# A nanobody at the GCN5 bromodomain pocket

Let's begin with an asparagine, the conserved residue with which bromodomains recognize acetylated lysine. Ours sits in the bromodomain of the histone acetyltransferase GCN5 from Yarrowia lipolytica, and our binder is a nanobody. Every structure and outcome here is computed: a model's rating of the predicted interface settles each comparison, with no experiment involved.

Here is the target: PHFAVMQHVLSELQNHASAWPFAQAVNRDEVPDYYEVIKEPMDLSTMEQRLEADSYKTMEEFVYDARLVFNNCRAYNNETTTYYKNANKLEKFMVAKIKEI

Here is the starting nanobody: EVQLVESGGGLVQPGGSLRLSCAASGFISSISEVGWFRQAPGQEREFVALINYVYRTTDYSDSAKGRFTISRDNAKNTVYLQMNSLKPEDTGVYFCAAARKSAGADNLDGYDYWGQGTQVTVSS

Numbering runs sequentially along each chain, with no antibody scheme, and that asparagine is the target's Asn77. At the start, it hydrogen-bonds with the binder's Tyr55 in CDR2 and Ser102 in CDR3. Each new design is made from the best so far, which I call the working design, and compared with it.

## The pocket and its acidic rim

We start with V54Y+N107G, which scores far below the starting design. The binder's Val54, in CDR2, nestles among target Val26, Val31, Tyr34 and Tyr76, while its Asn107, in CDR3, only grazes the surface. The variant cannot be placed reliably. Tyrosine may be too bulky for that hydrophobic recess, although the glycine could contribute.

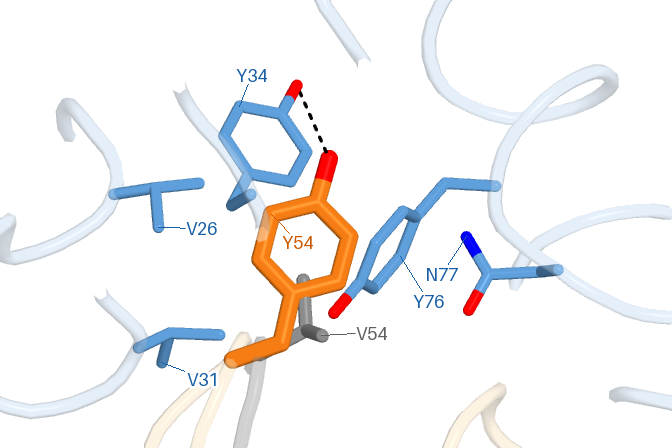
V54Y beside target Val26, Val31, Tyr34 and Tyr76, with the old side chain gray, the new one orange and target residues blue. Only one of the repeated predictions is pictured each time, with dashes for its possible hydrogen bonds; the text counts only contacts that most of the models share.

S29D+R56S outperforms the starting design in silico, and both swaps go forward. In CDR1, Asp29 turns a glancing approach into packing against target Pro32 and a backbone hydrogen bond with target Asp33. In CDR2, Ser56 gives up arginine's salt bridge to target Glu30, but the binder's framework residues Arg72 and Lys76 now pair with that glutamate. Either swap could be responsible.

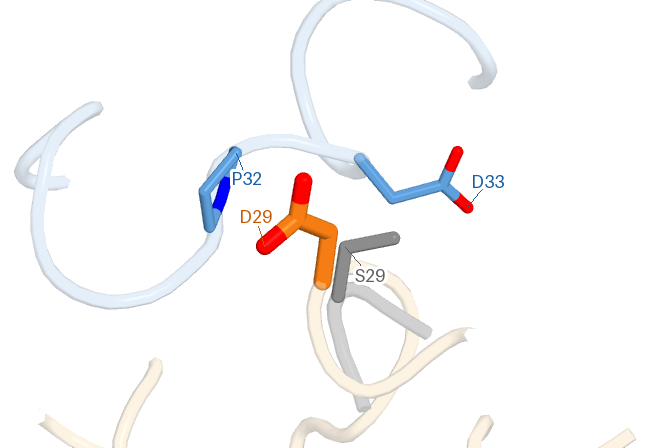
S29D with target Pro32 and Asp33.

Now take V54F alone: it scores far below the working design. Valine rests against target Val26, Val31 and Tyr76, whereas phenylalanine leaves the complex uncertain. Both are hydrophobic, so I read this as a problem of size or shape.

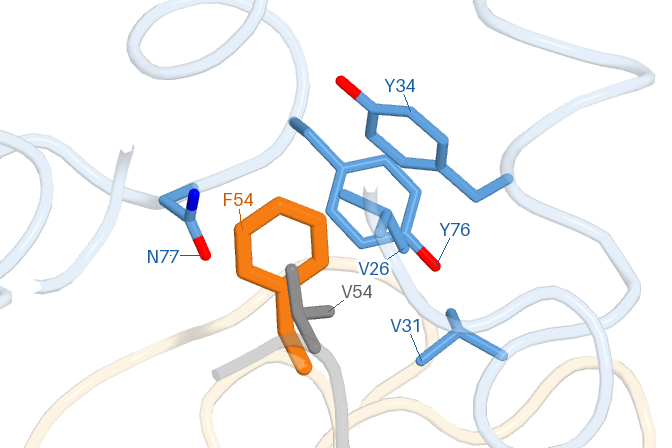
V54F among target Val26, Val31, Tyr34 and Tyr76.

Next door, Y55W underperforms by a wide margin in silico. The binder's Tyr55 lies against target Pro21 and Tyr83 while hydrogen-bonding to target Asn77. With tryptophan, no convincing arrangement emerges. The larger ring lacks the hydroxyl and probably cannot reproduce that combination of fit and polar contact.

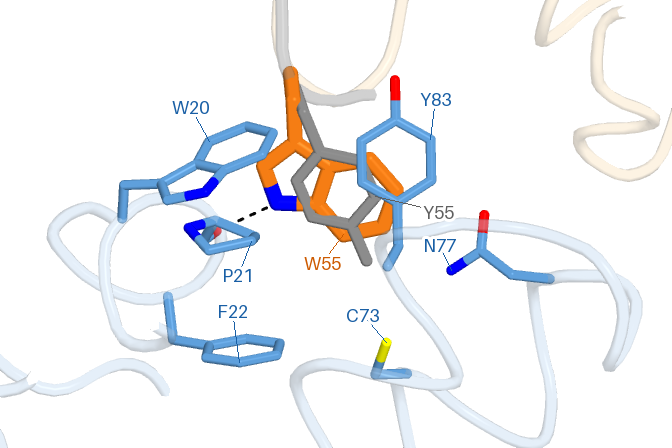
Y55W with target Trp20, Pro21, Asn77 and Tyr83.

## The asparagine loop and Glu30

S102N+N107G scores far below the working design. The binder's Ser102 touches target Tyr83 and hydrogen-bonds with target Asn77 and, through its backbone, Asn78; binder Asn107 is peripheral. The variant has no dependable placement. A longer side chain at 102 may disrupt that compact network, but we cannot separate it from the added glycine.

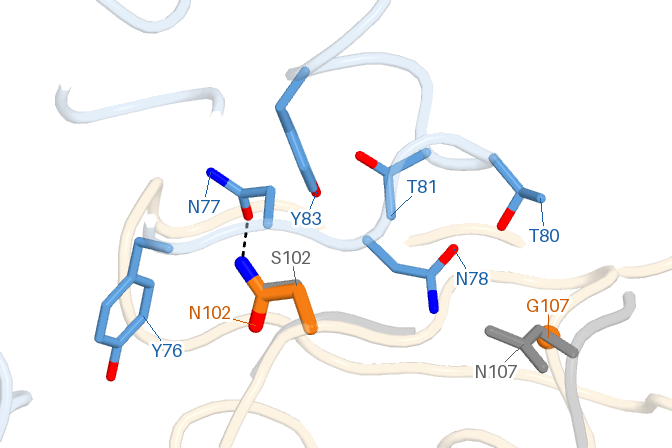
S102N+N107G beside target Asn77, Asn78, Thr80 and Tyr83.

With Y53R+N107G, the design underperforms heavily in silico. The binder's Tyr53, in CDR2, leans on target Glu30, so arginine might seem a natural partner, yet the model cannot settle on a complex. The contacts don't explain this. Every design carrying N107G has fared poorly, so arginine need not be the cause.

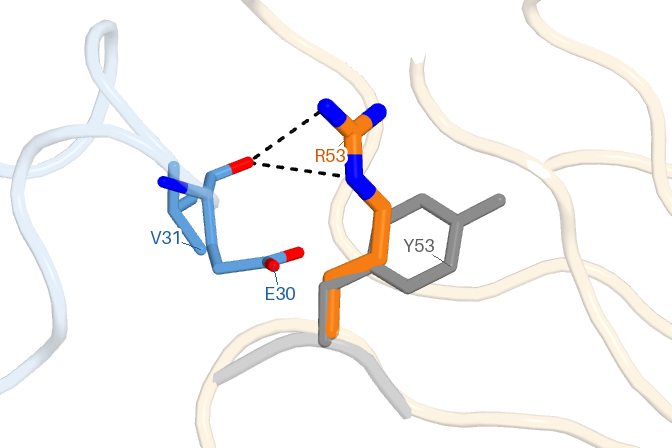
Y53R next to target Glu30 and Val31.

K101Y, in CDR3, scores far below the working design. Lysine lies along target Tyr76, Asn77 and Asn78, with a backbone hydrogen bond to the last; tyrosine keeps only the Tyr76 contact. Binder Ser32 gains packing on that same ring, but binder Asp29, Ser102 and Ala103 lose backbone hydrogen bonds. The rigid aromatic side chain seems to disturb how the loops sit.

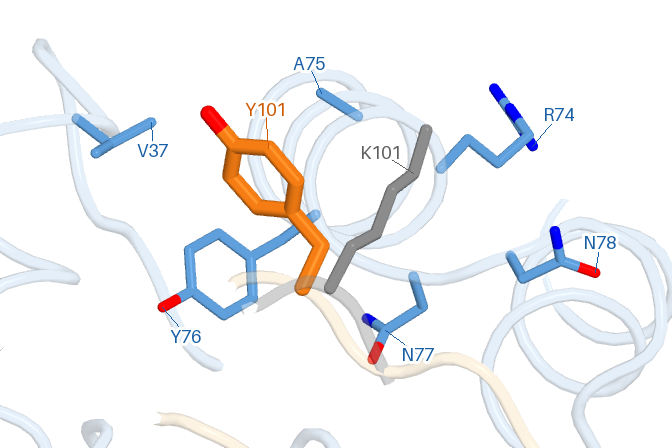
K101Y near target Tyr76, Asn77 and Asn78.

## The Trp20 and Tyr83 side

Y53K+T57G scores far above the working design, and we keep both CDR2 swaps. Lys53 rests on target Glu30 as tyrosine did, now bringing a complementary charge. Gly57 loses threonine's hydrogen bond to target Tyr83 and nearly all its contact with target Trp20.

Notice that the whole nanobody shifts. Its Glu33 and Asn52 now hydrogen-bond to target Tyr83, with Glu33 also packing there. Meanwhile, binder Asp29 lets go of target Pro32 and Asp33, and binder Ser32 loses its hydrogen bond to target Tyr76. Removing a side chain may permit a better seating, though this pair alone cannot establish that.

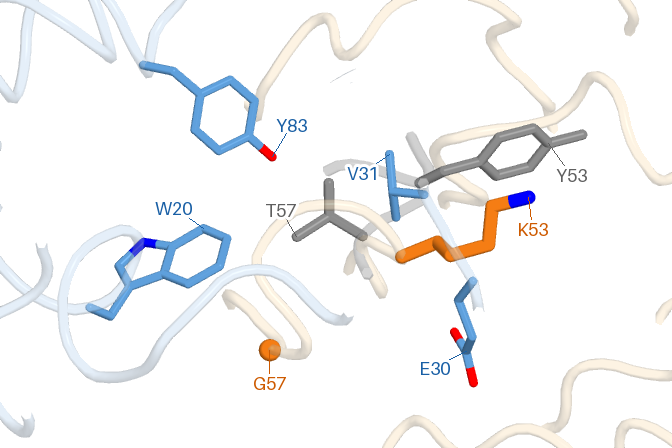
Y53K+T57G with target Trp20, Glu30, Val31 and Tyr83.

In CDR3, S102P+A103Y greatly underperforms this new working design in silico. Before the swaps, binder Ser102 sits against target Tyr83 and binder Ala103 shares a backbone hydrogen bond with target Thr82. Afterward, neither position holds a consistent contact. Proline's constrained backbone, tyrosine's bulk or both could displace the loop.

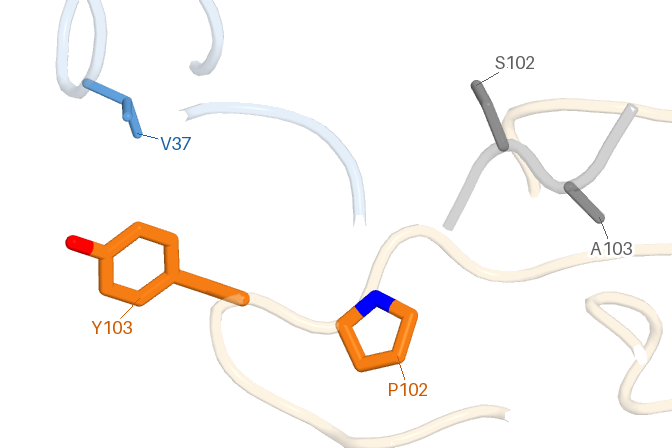
S102P+A103Y with target Val37, the old binder laid onto the new pose.

G57I+N107D scores far below the working design. Binder Gly57 only brushes target Trp20, and binder Asn107 skims target Thr80 and Thr81. The variant gives no trustworthy pose. Isoleucine may fill space that the shifted nanobody needs, and the new negative charge may carry its own cost.

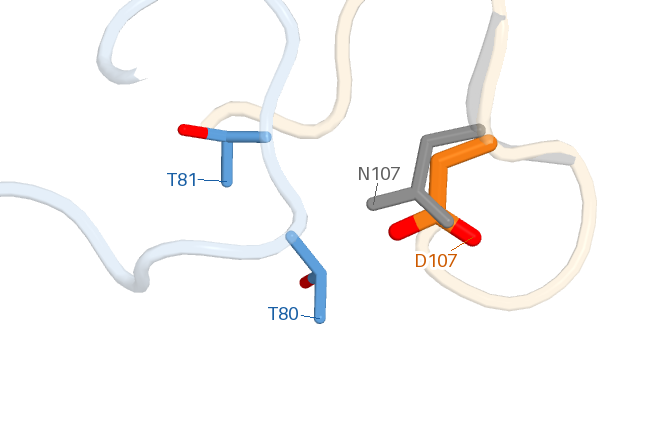
N107D near target Thr80 and Thr81, the variant laid onto the earlier design's pose.

V54Y+G104S underperforms sharply in silico. In the working design, binder Val54 contacts target Val26 and Tyr76, while Gly104 in CDR3 lightly meets target Thr82 and Tyr83. The altered complex is unresolved. That fits crowding by an aromatic ring at 54, although losing glycine's flexibility could matter too.

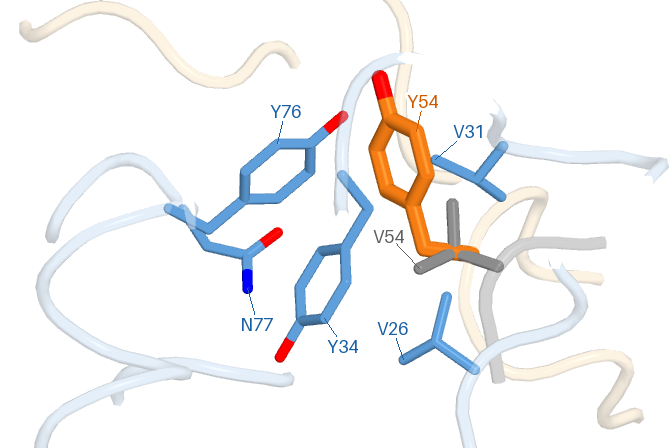
V54Y surrounded by target Val26, Val31, Tyr34 and Tyr76.

What about G57A+L108I? It scores far below the working design. Alanine makes fuller contact with target Trp20 than glycine does, while CDR3 position 108 has no stable target contact with either side chain. More contact is no guarantee of improvement: even a methyl group may obstruct the seating, or isoleucine may reshape CDR3.

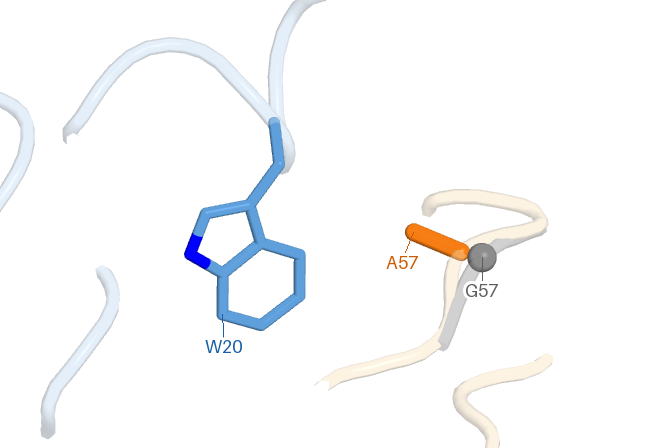
G57A beside target Trp20.

G57T alone underperforms by a large margin in silico. Threonine regains its packing on target Trp20 and its hydrogen bond to target Tyr83, and the nanobody shifts again. Binder Asp29 and Ser32 recover earlier contacts, while binder Glu33 leaves target Tyr83 and binder Asn52 trades its hydrogen bond there for packing. This reversal isolates position 57: glycine matters, apparently by making room for the preferred pose.

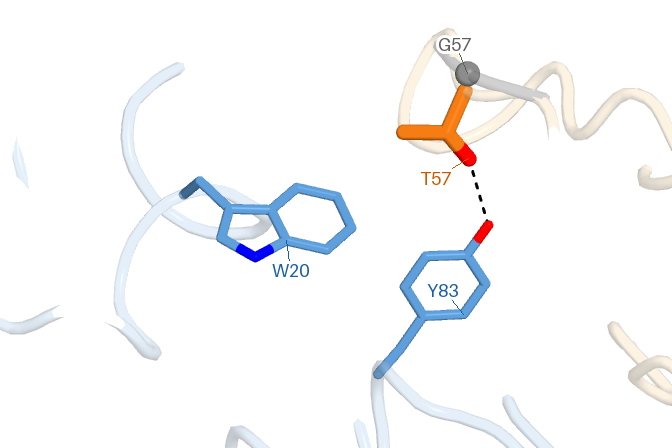
G57T with target Trp20 and Tyr83, the old binder laid onto the new pose.

## The Glu30 rim and the Thr82 helix

K53Y+A105S scores far below the working design. Where binder Lys53 rests on target Glu30, tyrosine only skirts target Asn27, Glu30 and Val31. In CDR3, Ser105 keeps the backbone hydrogen bond to target Thr82 and adds one through its side chain, and binder Asn52 gains packing on target Tyr83. Losing lysine's contact and charge may outweigh those gains, but neither swap is isolated.

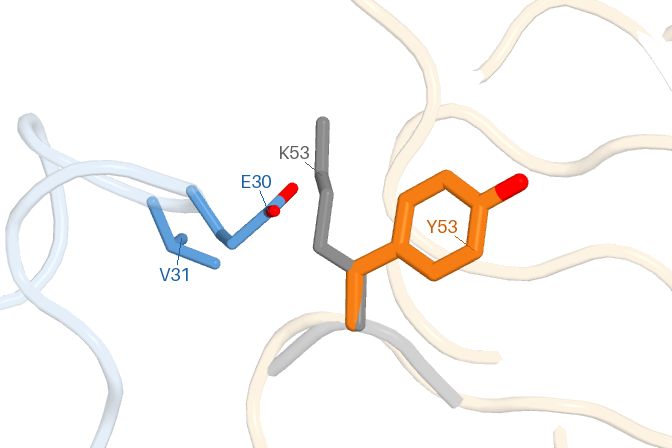
K53Y alongside target Glu30 and Val31.

The pair K53N+D106L underperforms severely in silico. Binder Asn53 likewise makes only faint contact around target Glu30. In CDR3, Asp106 grazes target Thr82, and leucine grazes both it and target Lys85. Each swap removes a charge near an opposite one on the target, so either could hurt.

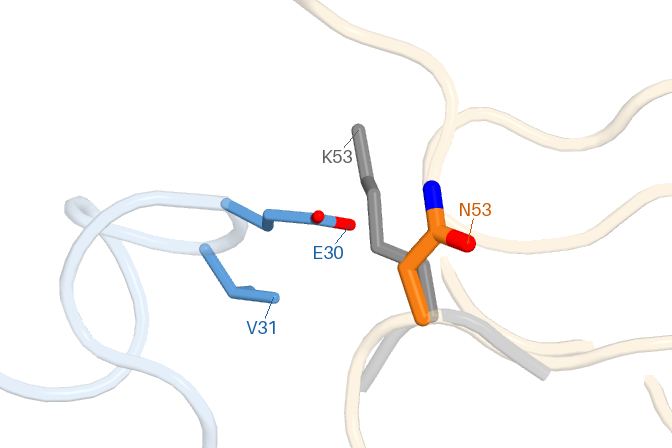
K53N alongside target Glu30 and Val31.

A103S scores above the working design and is carried forward. Serine preserves alanine's backbone hydrogen bond with target Thr82, and farther along CDR3, Asn107 now settles against target Thr80 and Thr81. The new hydroxyl shows no hydrogen bond to the target, so its benefit may come from adjusting the loop's shape.

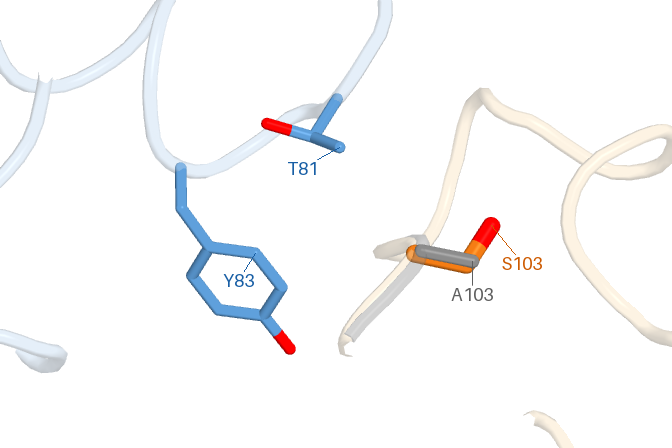
A103S near target Thr81 and Tyr83.

## Around Tyr83 and the threonine loop

N52V+G104M scores far below the updated working design. Binder Asn52 hydrogen-bonds to target Tyr83, which valine's side chain cannot do, and methionine adds bulk where binder Gly104 just meets target Thr82 and Tyr83. The prediction offers no clear docking, and both changes are plausible causes.

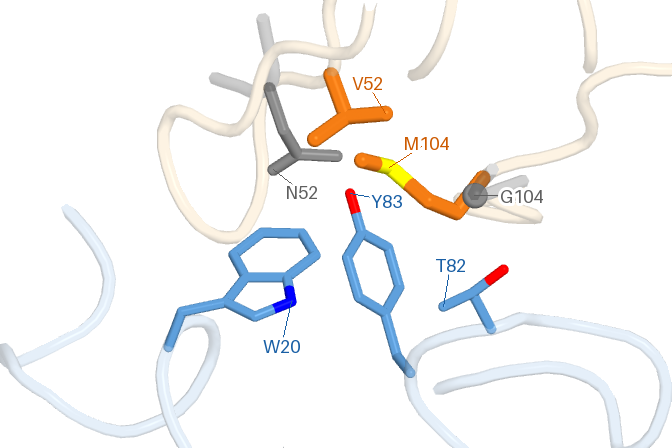
N52V+G104M with target Trp20, Thr82 and Tyr83.

In silico, L50D+S102N greatly underperforms the working design. Leu50, in CDR2, lies against target Trp20, and binder Ser102 against target Tyr83; the variant's position is uncertain. Aspartate is probably a poor substitute in a hydrophobic contact, but S102N has also appeared in another losing pair.

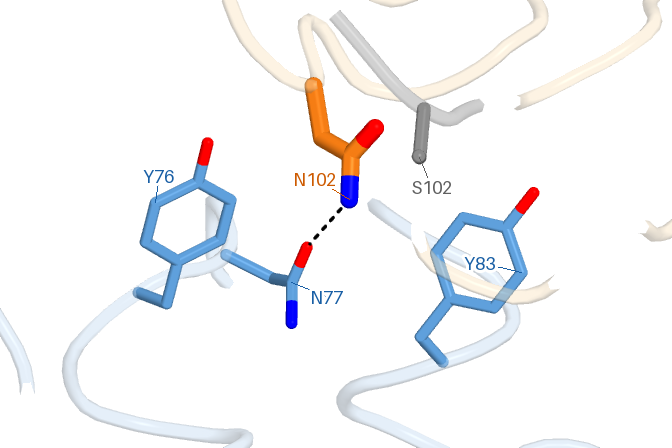
S102N beside target Tyr76, Asn77 and Tyr83.

N107T by itself scores far below the working design. Asparagine fits against target Thr80 and Thr81, and with threonine the model no longer places the nanobody securely. Branching near the backbone, or loss of the amide, may upset CDR3. This sensitivity is a reason for caution about the earlier pairs that changed position 107.

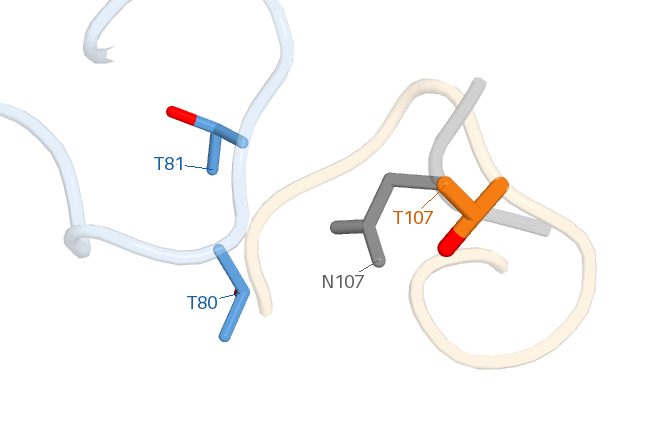
N107T near target Thr80 and Thr81, the variant laid onto the earlier design's pose.

## The whole interface

The best design carries S29D+Y53K+R56S+T57G+A103S. It scores far above the start, and its interface is predicted with confidence.

Here is its sequence: EVQLVESGGGLVQPGGSLRLSCAASGFIDSISEVGWFRQAPGQEREFVALINKVYSGTDYSDSAKGRFTISRDNAKNTVYLQMNSLKPEDTGVYFCAAARKSSGADNLDGYDYWGQGTQVTVSS

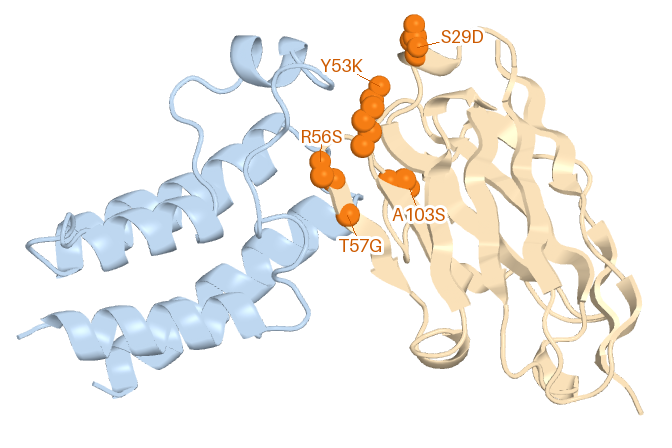
The final complex, with the target pale blue, the binder pale orange and side chains that differ from the start as orange spheres.

So what does this target want? In the pocket, the predictions favor a compact hydrophobic valine at binder position 54, against target Val26 and Tyr76. Beside it they favor Tyr55, which reaches target Asn77 while its ring meets target Pro21, Val26 and Tyr83.

Around target Tyr83, they favor polar partners at binder positions 33 and 52, a small serine at 102, and glycine at 57, apparently to leave room. Binder Leu50 and Asp59 cover target Trp20. Target Glu30 suits positive neighbors, with binder Lys53 lying against it and binder Arg72 forming a salt bridge.

Along CDR3, the favored design uses the backbones of Ser103, Ala105 and Asp106 to hydrogen-bond with target Thr82. The Asp106 side chain also bonds to that threonine and pairs with target Lys85, while binder Asn107 rests on target Thr80 and Thr81.

The predictions argue against aromatics at binder position 54, tryptophan at 55, threonine at 57 or 107 and, in the earlier pose, tyrosine at 101. Paired swaps cast softer doubt on other side chains at 57, on enlarging 102 or 104, and on removing the charge at 53. Above all, they favor preserving how the nanobody sits, even at the price of an attractive individual contact.